The target is a type II toxin-antitoxin system RelE/ParE family toxin from Verrucomicrobiota.

Target sequence: MKIRVELDPQVREFVRALAPEPRKRLREGLRGLEQERGDLKQLEAELAGYVRLRVGGYRVITRFYAEHGHRVARCVFAEKRAVVYELFSEILHGPPGAE

Starting minibinder: MRSAREVWRAIRDLFFGGRITSRIARPLLRLLREAARSPAARRRAYRRFLEVLVEGDVAKDQAWRLVRAWGGDRDEFERRWRRR

The two are predicted to dock like this:
């Protein structure tokens, strides 16, 4: 059963803004998610429930789920390795005092 | 500023919507955190917030959305935008 890959707007724009060579590589990596291929790692702690796809110096934060008999890989955030985890966590969990 | 949560939501929505990049979102989030420390910190943070938006690669509509969420003055925003 193939996995449907969906790219959230931030991921689409990130990929579109890349130079041709890294863009091609990232698109190929994203396409591989259809067969659950690629360098995948389950995230922990504040990012538990997400899976990251590694493509060279880039990371794509993804959530896998089932919907109406289909498996979906929803790619919600893409960035360079140096930035991805801190920024995603900051945005996901809201302003100070939001507990 | 209407509330910190409203500003944060606007930043989040624009970022995940692909309308602003991490180069813009990161400093804006830091300034929002700093603004909570005191009224004086809030005024300083707003001035820098406006600078980030005017100097950054941000569409005018998106920048205004963020300034409006903060509660910033429309006329001041328009003047600063014209001088980009």
């Amino acid at each position: 059963m193939k996995i449907r890959v969906e790219l959230d707007p931030q991921v689409r724009e990130f990929v579109r803004a890349l130079a041709p060579e890294p863009r091609k590589r990232l698109r190929e990596g994203l396409r591989g998610l259809e067969q659950e291929r690629g360098d995948l790692k389950q995230l922990e702690a504040e990012l538990a429930g997400y899976v990251r796809l590694r493509v060279g110096g880039y990371r794509v934060i993804t959530r896998f789920y089932a919907e109406h008999g289909h498996r979906v890989a929803r790619c919600v955030f893409a960035e360079k390795r140096a930035v991805v985890y801190e920024l995603f966590s900051e945005i996901l969990h809201g302003p100070p005092g939001a507990e | 500023m209407r509330s910190a949560r409203e500003v944060w939501r606007a930043i989040r929505d624009l970022f995940f919507g692909g309308r602003i990049t991490s180069r813009i979102a990161r400093p804006l989030l830091r300034l929002l955190r700093e603004a909570a420390r005191s009224p004086a910190a809030r005024r300083r943070a707003y001035r820098r917030f406006l600078e980030v938006l005017v100097e950054g690669d941000v569409a005018k509509d998106q920048a205004w959305r963020l300034v409006r969420a903060w509660g910033g003055d429309r006329d001041e925003f328009e003047r600063r935008w014209r001088r980009r």

Nothing here was measured; every structure and outcome is a prediction.

Problem: Binder R12 in helix 1 touches target I91, and binder R26 in helix 2 touches target V83 and L87. Where is the R12->K, R26->L variant predicted to land relative to the starting sequence?

Solution: Above it, becoming the parent sequence. The binder shifts: its L26 meets target E86, L87 and E90, its K12 grazes target E46 and I91, and helix 1 reaches target P96. Leucine may suit the nonpolar L87, but neither substitution is tested alone.

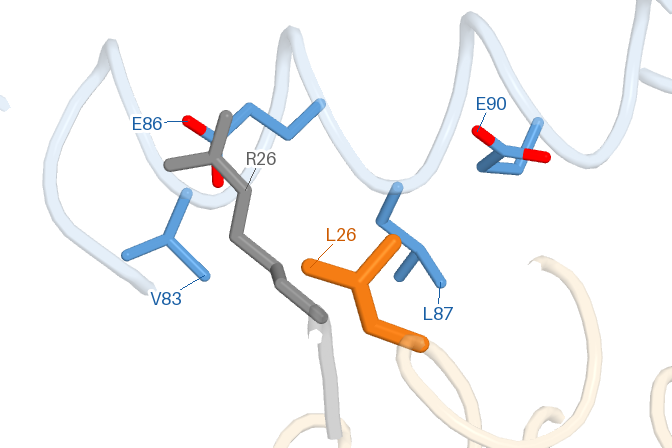
R26->L, with the old side chain gray, the new one orange, and target V83, E86, L87 and E90 blue. The close-ups each come from a single predicted structure, whose polar contacts are dashed; some don't hold up in repeat predictions, and the text doesn't count them.

Problem: Binder F16 in helix 1 contacts target L47, Y50 and I91; binder A36 in helix 2 contacts target P96. Is the F16->L, A36->R variant a stronger predicted binder?

Solution: No, far weaker, and it cannot be placed reliably. Losing the ring or crowding position 36 could be responsible.

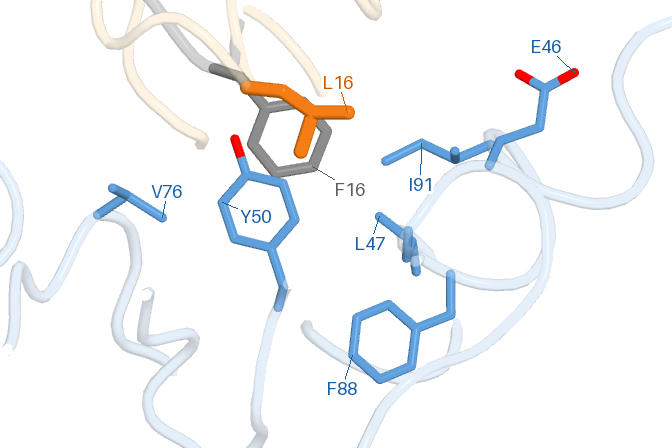
F16->L beside target L47, Y50 and I91.

Problem: Binder L26 touches target E86, L87 and E90, and binder A36 touches target P96. Do L26->R and A36->R weaken the modelled interaction?

Solution: Yes, greatly. The binder shifts, returning R26 to target V83 and L87, while its R36 hydrogen-bonds to the backbone of target P96. Contacts lost at binder A4, R5 and W8 may outweigh that bond.

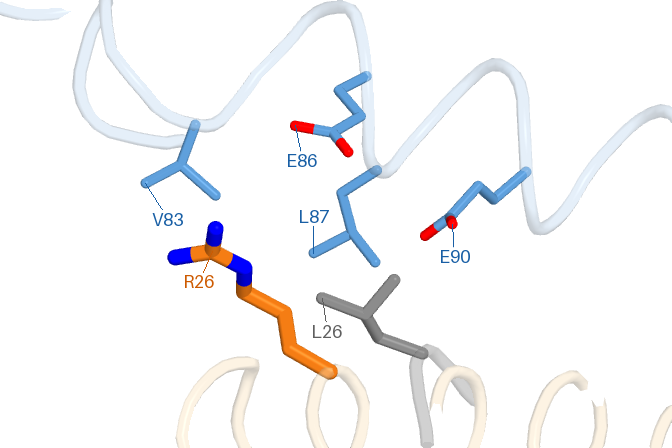
L26->R beside target V83, E86, L87 and E90.

Problem: Binder R30 in helix 2 forms salt bridges with target E86 and E90. Is the R30->N variant a poorer predicted binder than the parent sequence?

Solution: Yes, much poorer, with no dependable binding position. Short, neutral asparagine presumably cannot replace arginine against these acidic residues.

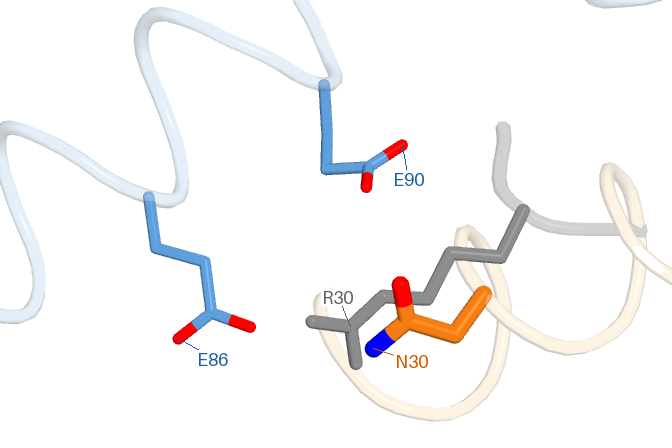
R30->N beside target E86 and E90.

Problem: Binder L32 in helix 2 rests against target P96. A colleague expects L32->M to worsen binding. Does the prediction agree?

Solution: Yes, by a wide margin. The methionine still touches target P96, and binder L26 loses target E90. These small changes do not explain so large a drop.

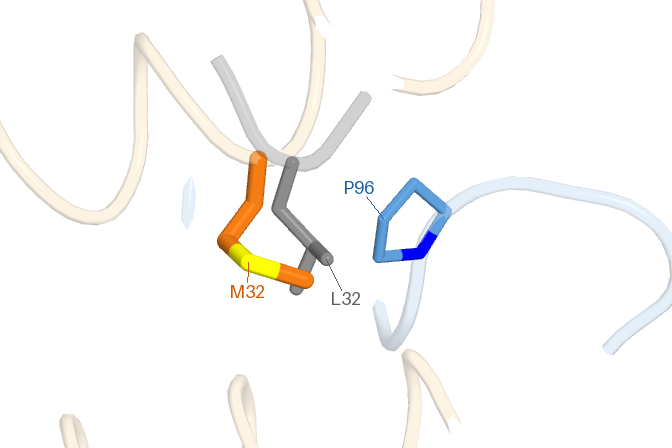
L32->M beside target P96.

Problem: Binder F16 touches target L47, Y50 and I91, binder L29 in helix 2 touches target E90, and binder R42 in helix 3 makes no steady contact. Your budget covers only predicted improvements. Does the F16->Y, L29->I, R42->S variant qualify?

Solution: It qualifies; predicted binding rises, and this becomes the parent sequence. Binder Y16 meets target Q10, F77 and I91, while binder I29 keeps target E90 and S42 remains without a steady partner. Binder S22 and R33 gain hydrogen bonds to target E79 and the G94 backbone, respectively. Tyrosine may suit its partly polar surroundings, though its contribution is not isolated.

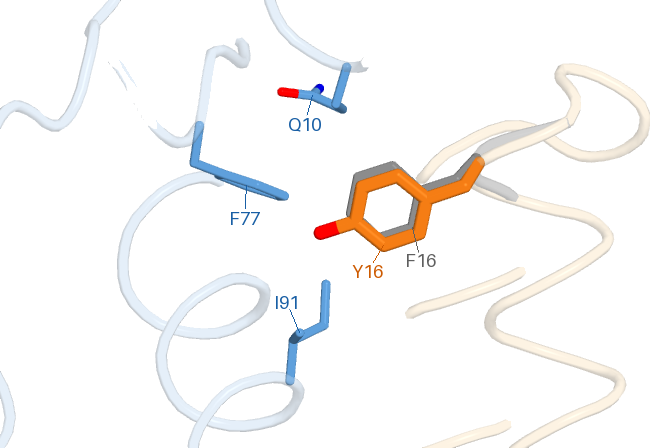
F16->Y beside target Q10, F77 and I91, with the old binder laid onto the new pose.

Problem: Binder K12 grazes target I91, and binder Y16 touches target Q10, F77 and I91. Where does the K12->L, Y16->W variant land relative to the parent sequence?

Solution: Far below it in predicted binding. Both new residues contact target I91, but the tryptophan loses target Q10 and F77, perhaps because it is too bulky.

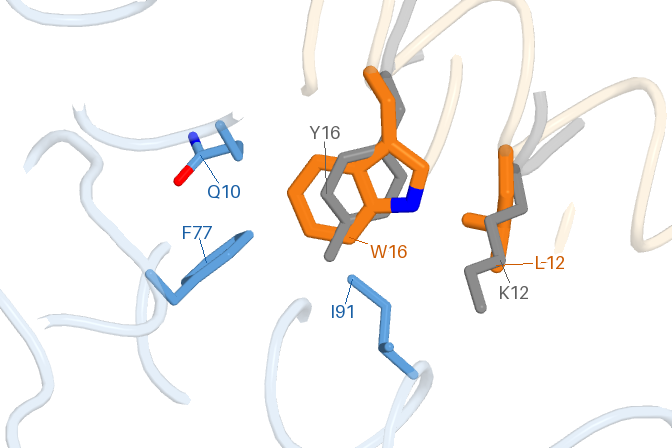
Y16->W and K12->L beside target Q10, F77 and I91.

Problem: Binder R30 pairs with target E86, and binder A36 brushes target P96. Is the R30->L, A36->P variant expected to bind more strongly?

Solution: No, far more weakly, and its placement is uncertain. Leucine cannot form the salt bridge, and proline may disrupt helix 2.

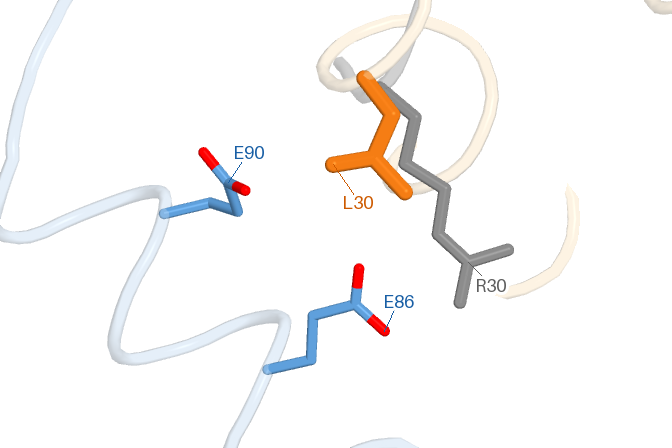
R30->L laid onto the parent's pose, beside target E86 and E90.

Problem: Binder R5 in helix 1 touches target P95. In helix 2, binder S22 hydrogen-bonds to target E79 and binder I29 touches target E90. Do R5->M, S22->M and I29->F weaken the predicted interaction?

Solution: Yes, severely, and no convincing complex emerges. Removing the serine hydroxyl or adding bulk to helix 2 could contribute.

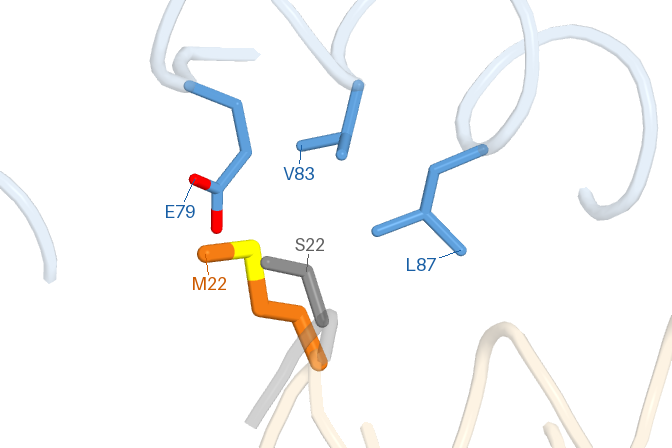
S22->M beside target E79, V83 and L87.

Problem: Binder W8 in helix 1 lies against target I91, G94 and P95, and binder L26 against target V83, E86 and L87. Binder R33 forms a salt bridge with target E90 and hydrogen-bonds to nearby backbone. Is the W8->F, L26->I, R33->Q variant a poorer predicted binder?

Solution: Yes, far poorer, with no trustworthy placement. The smaller ring, altered branching and lost charge are all plausible causes.

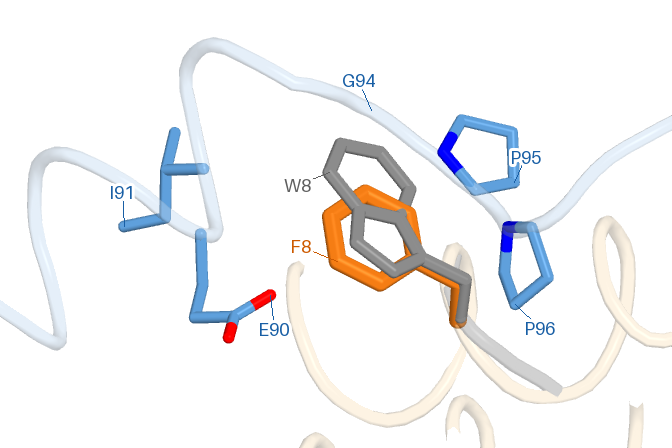
W8->F laid onto the parent's pose, beside target I91, G94 and P95.

Problem: Binder R30 forms a salt bridge with target E86. Is a colleague correct that R30->V lowers predicted binding?

Solution: Yes, sharply, leaving the binding geometry unresolved. Nonpolar valine probably offers the glutamate little.

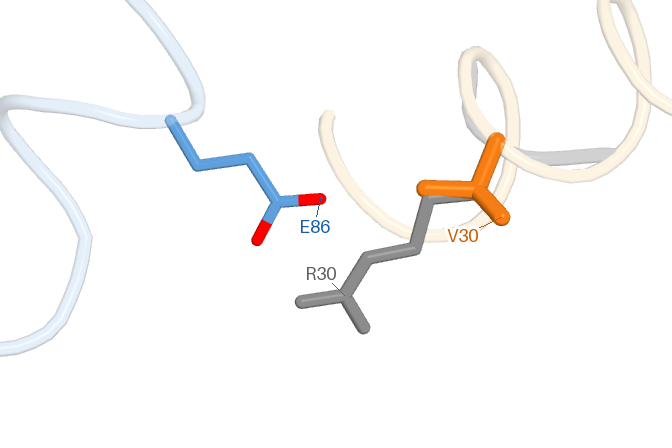
R30->V laid onto the parent's pose, beside target E86.

Problem: Binder A4 in helix 1 touches target P96, and binder Y16 touches target Q10, F77 and I91. If only improvements are funded, does the A4->I, Y16->F variant qualify?

Solution: It doesn't; predicted binding falls steeply. The isoleucine keeps target P96, while the phenylalanine keeps target F77 and I91 and makes a backbone hydrogen bond with target Q10. The contacts leave the drop unexplained.

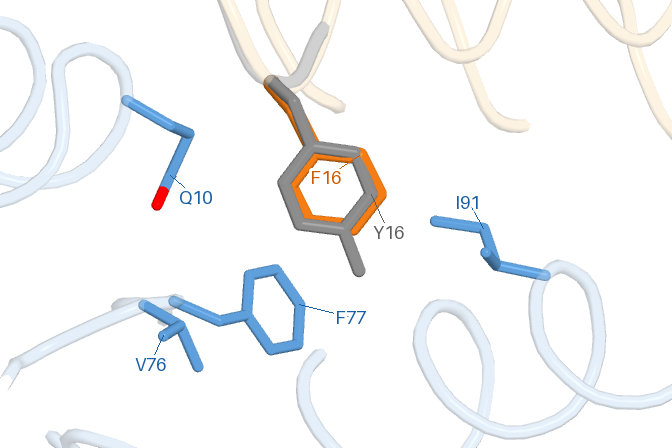
Y16->F beside target Q10, F77 and I91, with the old binder laid onto the new pose.

Problem: R30->N is now tried on the current parent sequence, where binder R30 pairs with target E86. Where is this variant predicted to land?

Solution: Far below the parent, again without a reliable position. The missing positive charge likely matters in both backgrounds.

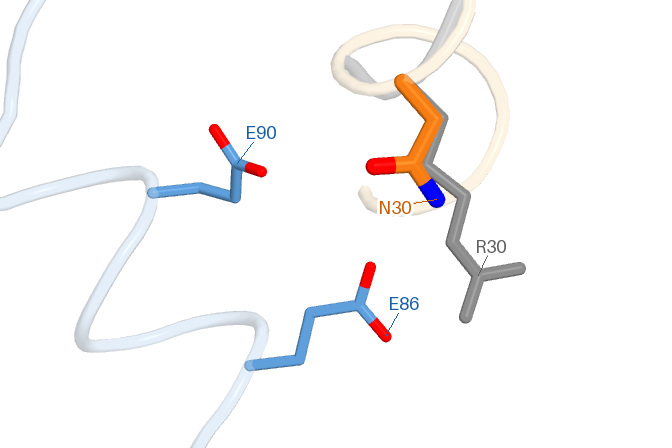
R30->N laid onto the parent's pose, beside target E86 and E90.

Problem: Binder Y16 touches target Q10, F77 and I91, while binder R33 engages target E90, G94 and P96. Is the Y16->W, R33->Y variant a stronger predicted binder?

Solution: No, much weaker, and the complex is poorly defined. Tyrosine cannot keep the salt bridge to target E90, but Y16->W, present in an earlier losing variant, may share the blame.

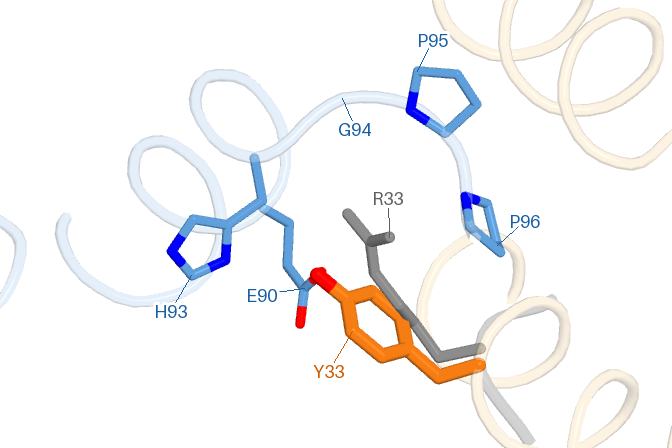
R33->Y laid onto the parent's pose, beside target E90, G94 and P96.

Problem: Binder F15 in helix 1 contacts target F77 and L87; binder L26 contacts target V83, E86 and L87. Do F15->L and L26->H weaken the computed interaction?

Solution: Yes, greatly. Binder L15 touches target F77 and I91, and binder H26 retains only target L87. Poorer coverage of this nonpolar patch is a likely reason.

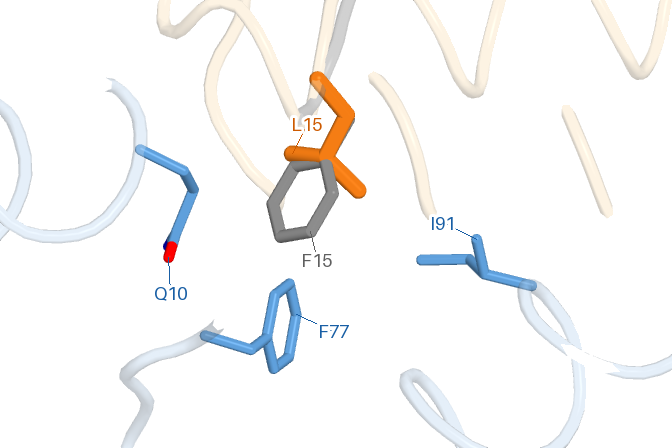
F15->L beside target Q10, F77 and I91, with the old binder laid onto the new pose.

Problem: Binder F15 sits against target F77 and L87. Is the F15->H variant a poorer predicted binder than the parent sequence?

Solution: Yes, much poorer. Histidine keeps both contacts and hydrogen-bonds to target E79, while binder S22 loses its bond to that residue. Burying a polar ring against nonpolar side chains may be costly.

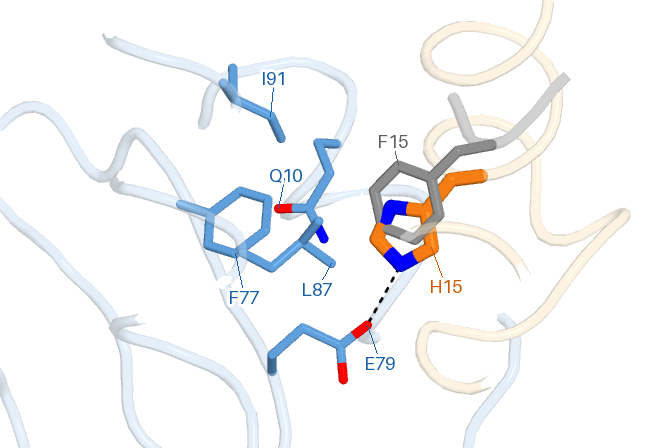
F15->H beside target F77, E79 and L87.

Problem: Binder W8 touches target I91, G94 and P95, binder L26 touches target V83, E86 and L87, and binder I29 touches target E90. A colleague expects the W8->Y, L26->N, I29->N variant to bind worse. Is that the prediction?

Solution: Yes, far worse, with no clear docking position. A smaller ring and two polar amides probably remove too much nonpolar surface.

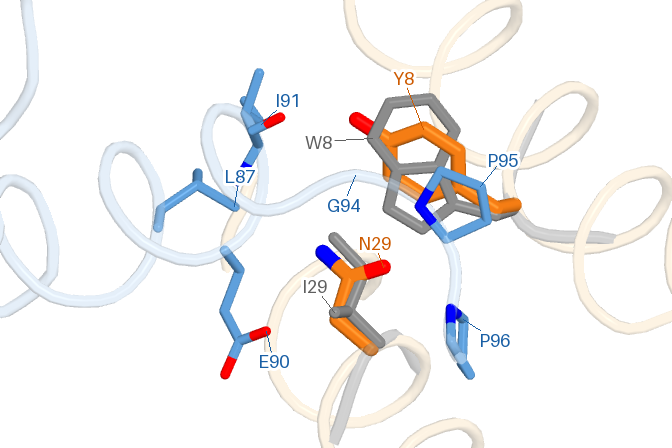
W8->Y and I29->N laid onto the parent's pose, beside target E90, I91, G94 and P95.

Problem: Binder I29 rests on target E90. With a budget for improvements only, does I29->L qualify?

Solution: It qualifies; predicted binding rises greatly, and the restored leucine is kept. It still touches target E90, while binder W8 gains hydrogen bonds to the backbone of target E90 and I91. Binder A4 moves from target P96 to P95, and binder L32 loses target P96. Leucine favors helices more than isoleucine does and may let the tryptophan settle better.

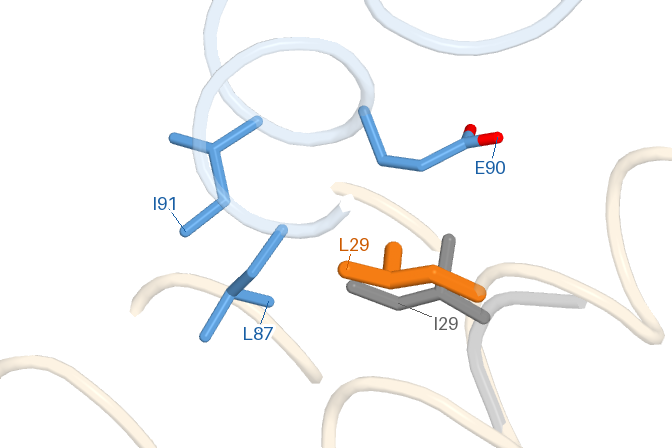
I29->L beside target L87, E90 and I91.

Problem: Binder A25 in helix 2 grazes target L87, and binder R30 pairs with target E86. Where is the A25->W, R30->H variant predicted to land relative to the parent sequence?

Solution: Far below it, with its placement in doubt. Tryptophan may crowd the interface, and mostly neutral histidine is unlikely to preserve the salt bridge.

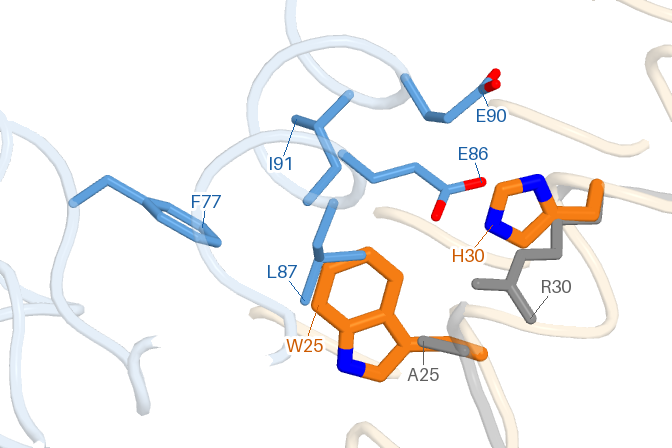
A25->W and R30->H laid onto the parent's pose, beside target E86, L87 and E90.

The best design carries R12->K, F16->Y, R26->L and R42->S, and is predicted to bind far better than the start, with a confidently modelled interface.

Final sequence: MRSAREVWRAIKDLFYGGRITSRIALPLLRLLREAARSPAASRRAYRRFLEVLVEGDVAKDQAWRLVRAWGGDRDEFERRWRRR

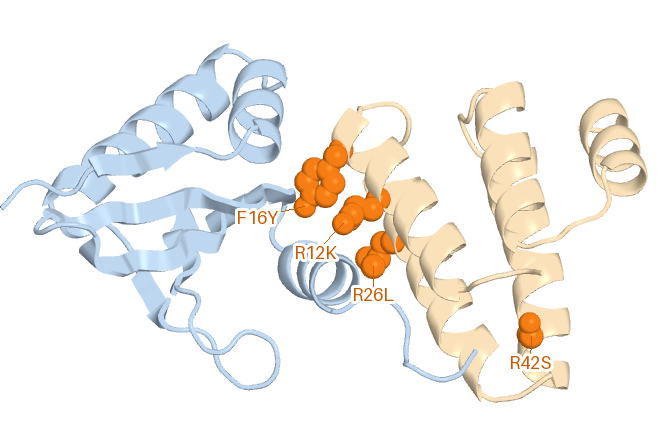
The final complex, with the target pale blue, the binder pale orange and side chains that differ from the start as orange spheres.

Against this target, the predictions favor a nonpolar face supported by positive charge. On binder helix 1, they favor aromatics: W8 against target I91, G94 and P95, F15 against target F77, L87 and I91, and Y16 against target Q10 and I91. On helix 2, they favor leucines at 26, 29 and 32, with binder R30 and R33 pairing with target E86 and E90, respectively.

Single substitutions support binder F15, L29, R30 and L32; the other preferences are inferred from contacts and combined changes. The predictions argue against removing either arginine's charge, putting polar residues on the nonpolar patch, or assuming that a similar side chain, such as isoleucine at 29 or methionine at 32, will serve as well as leucine.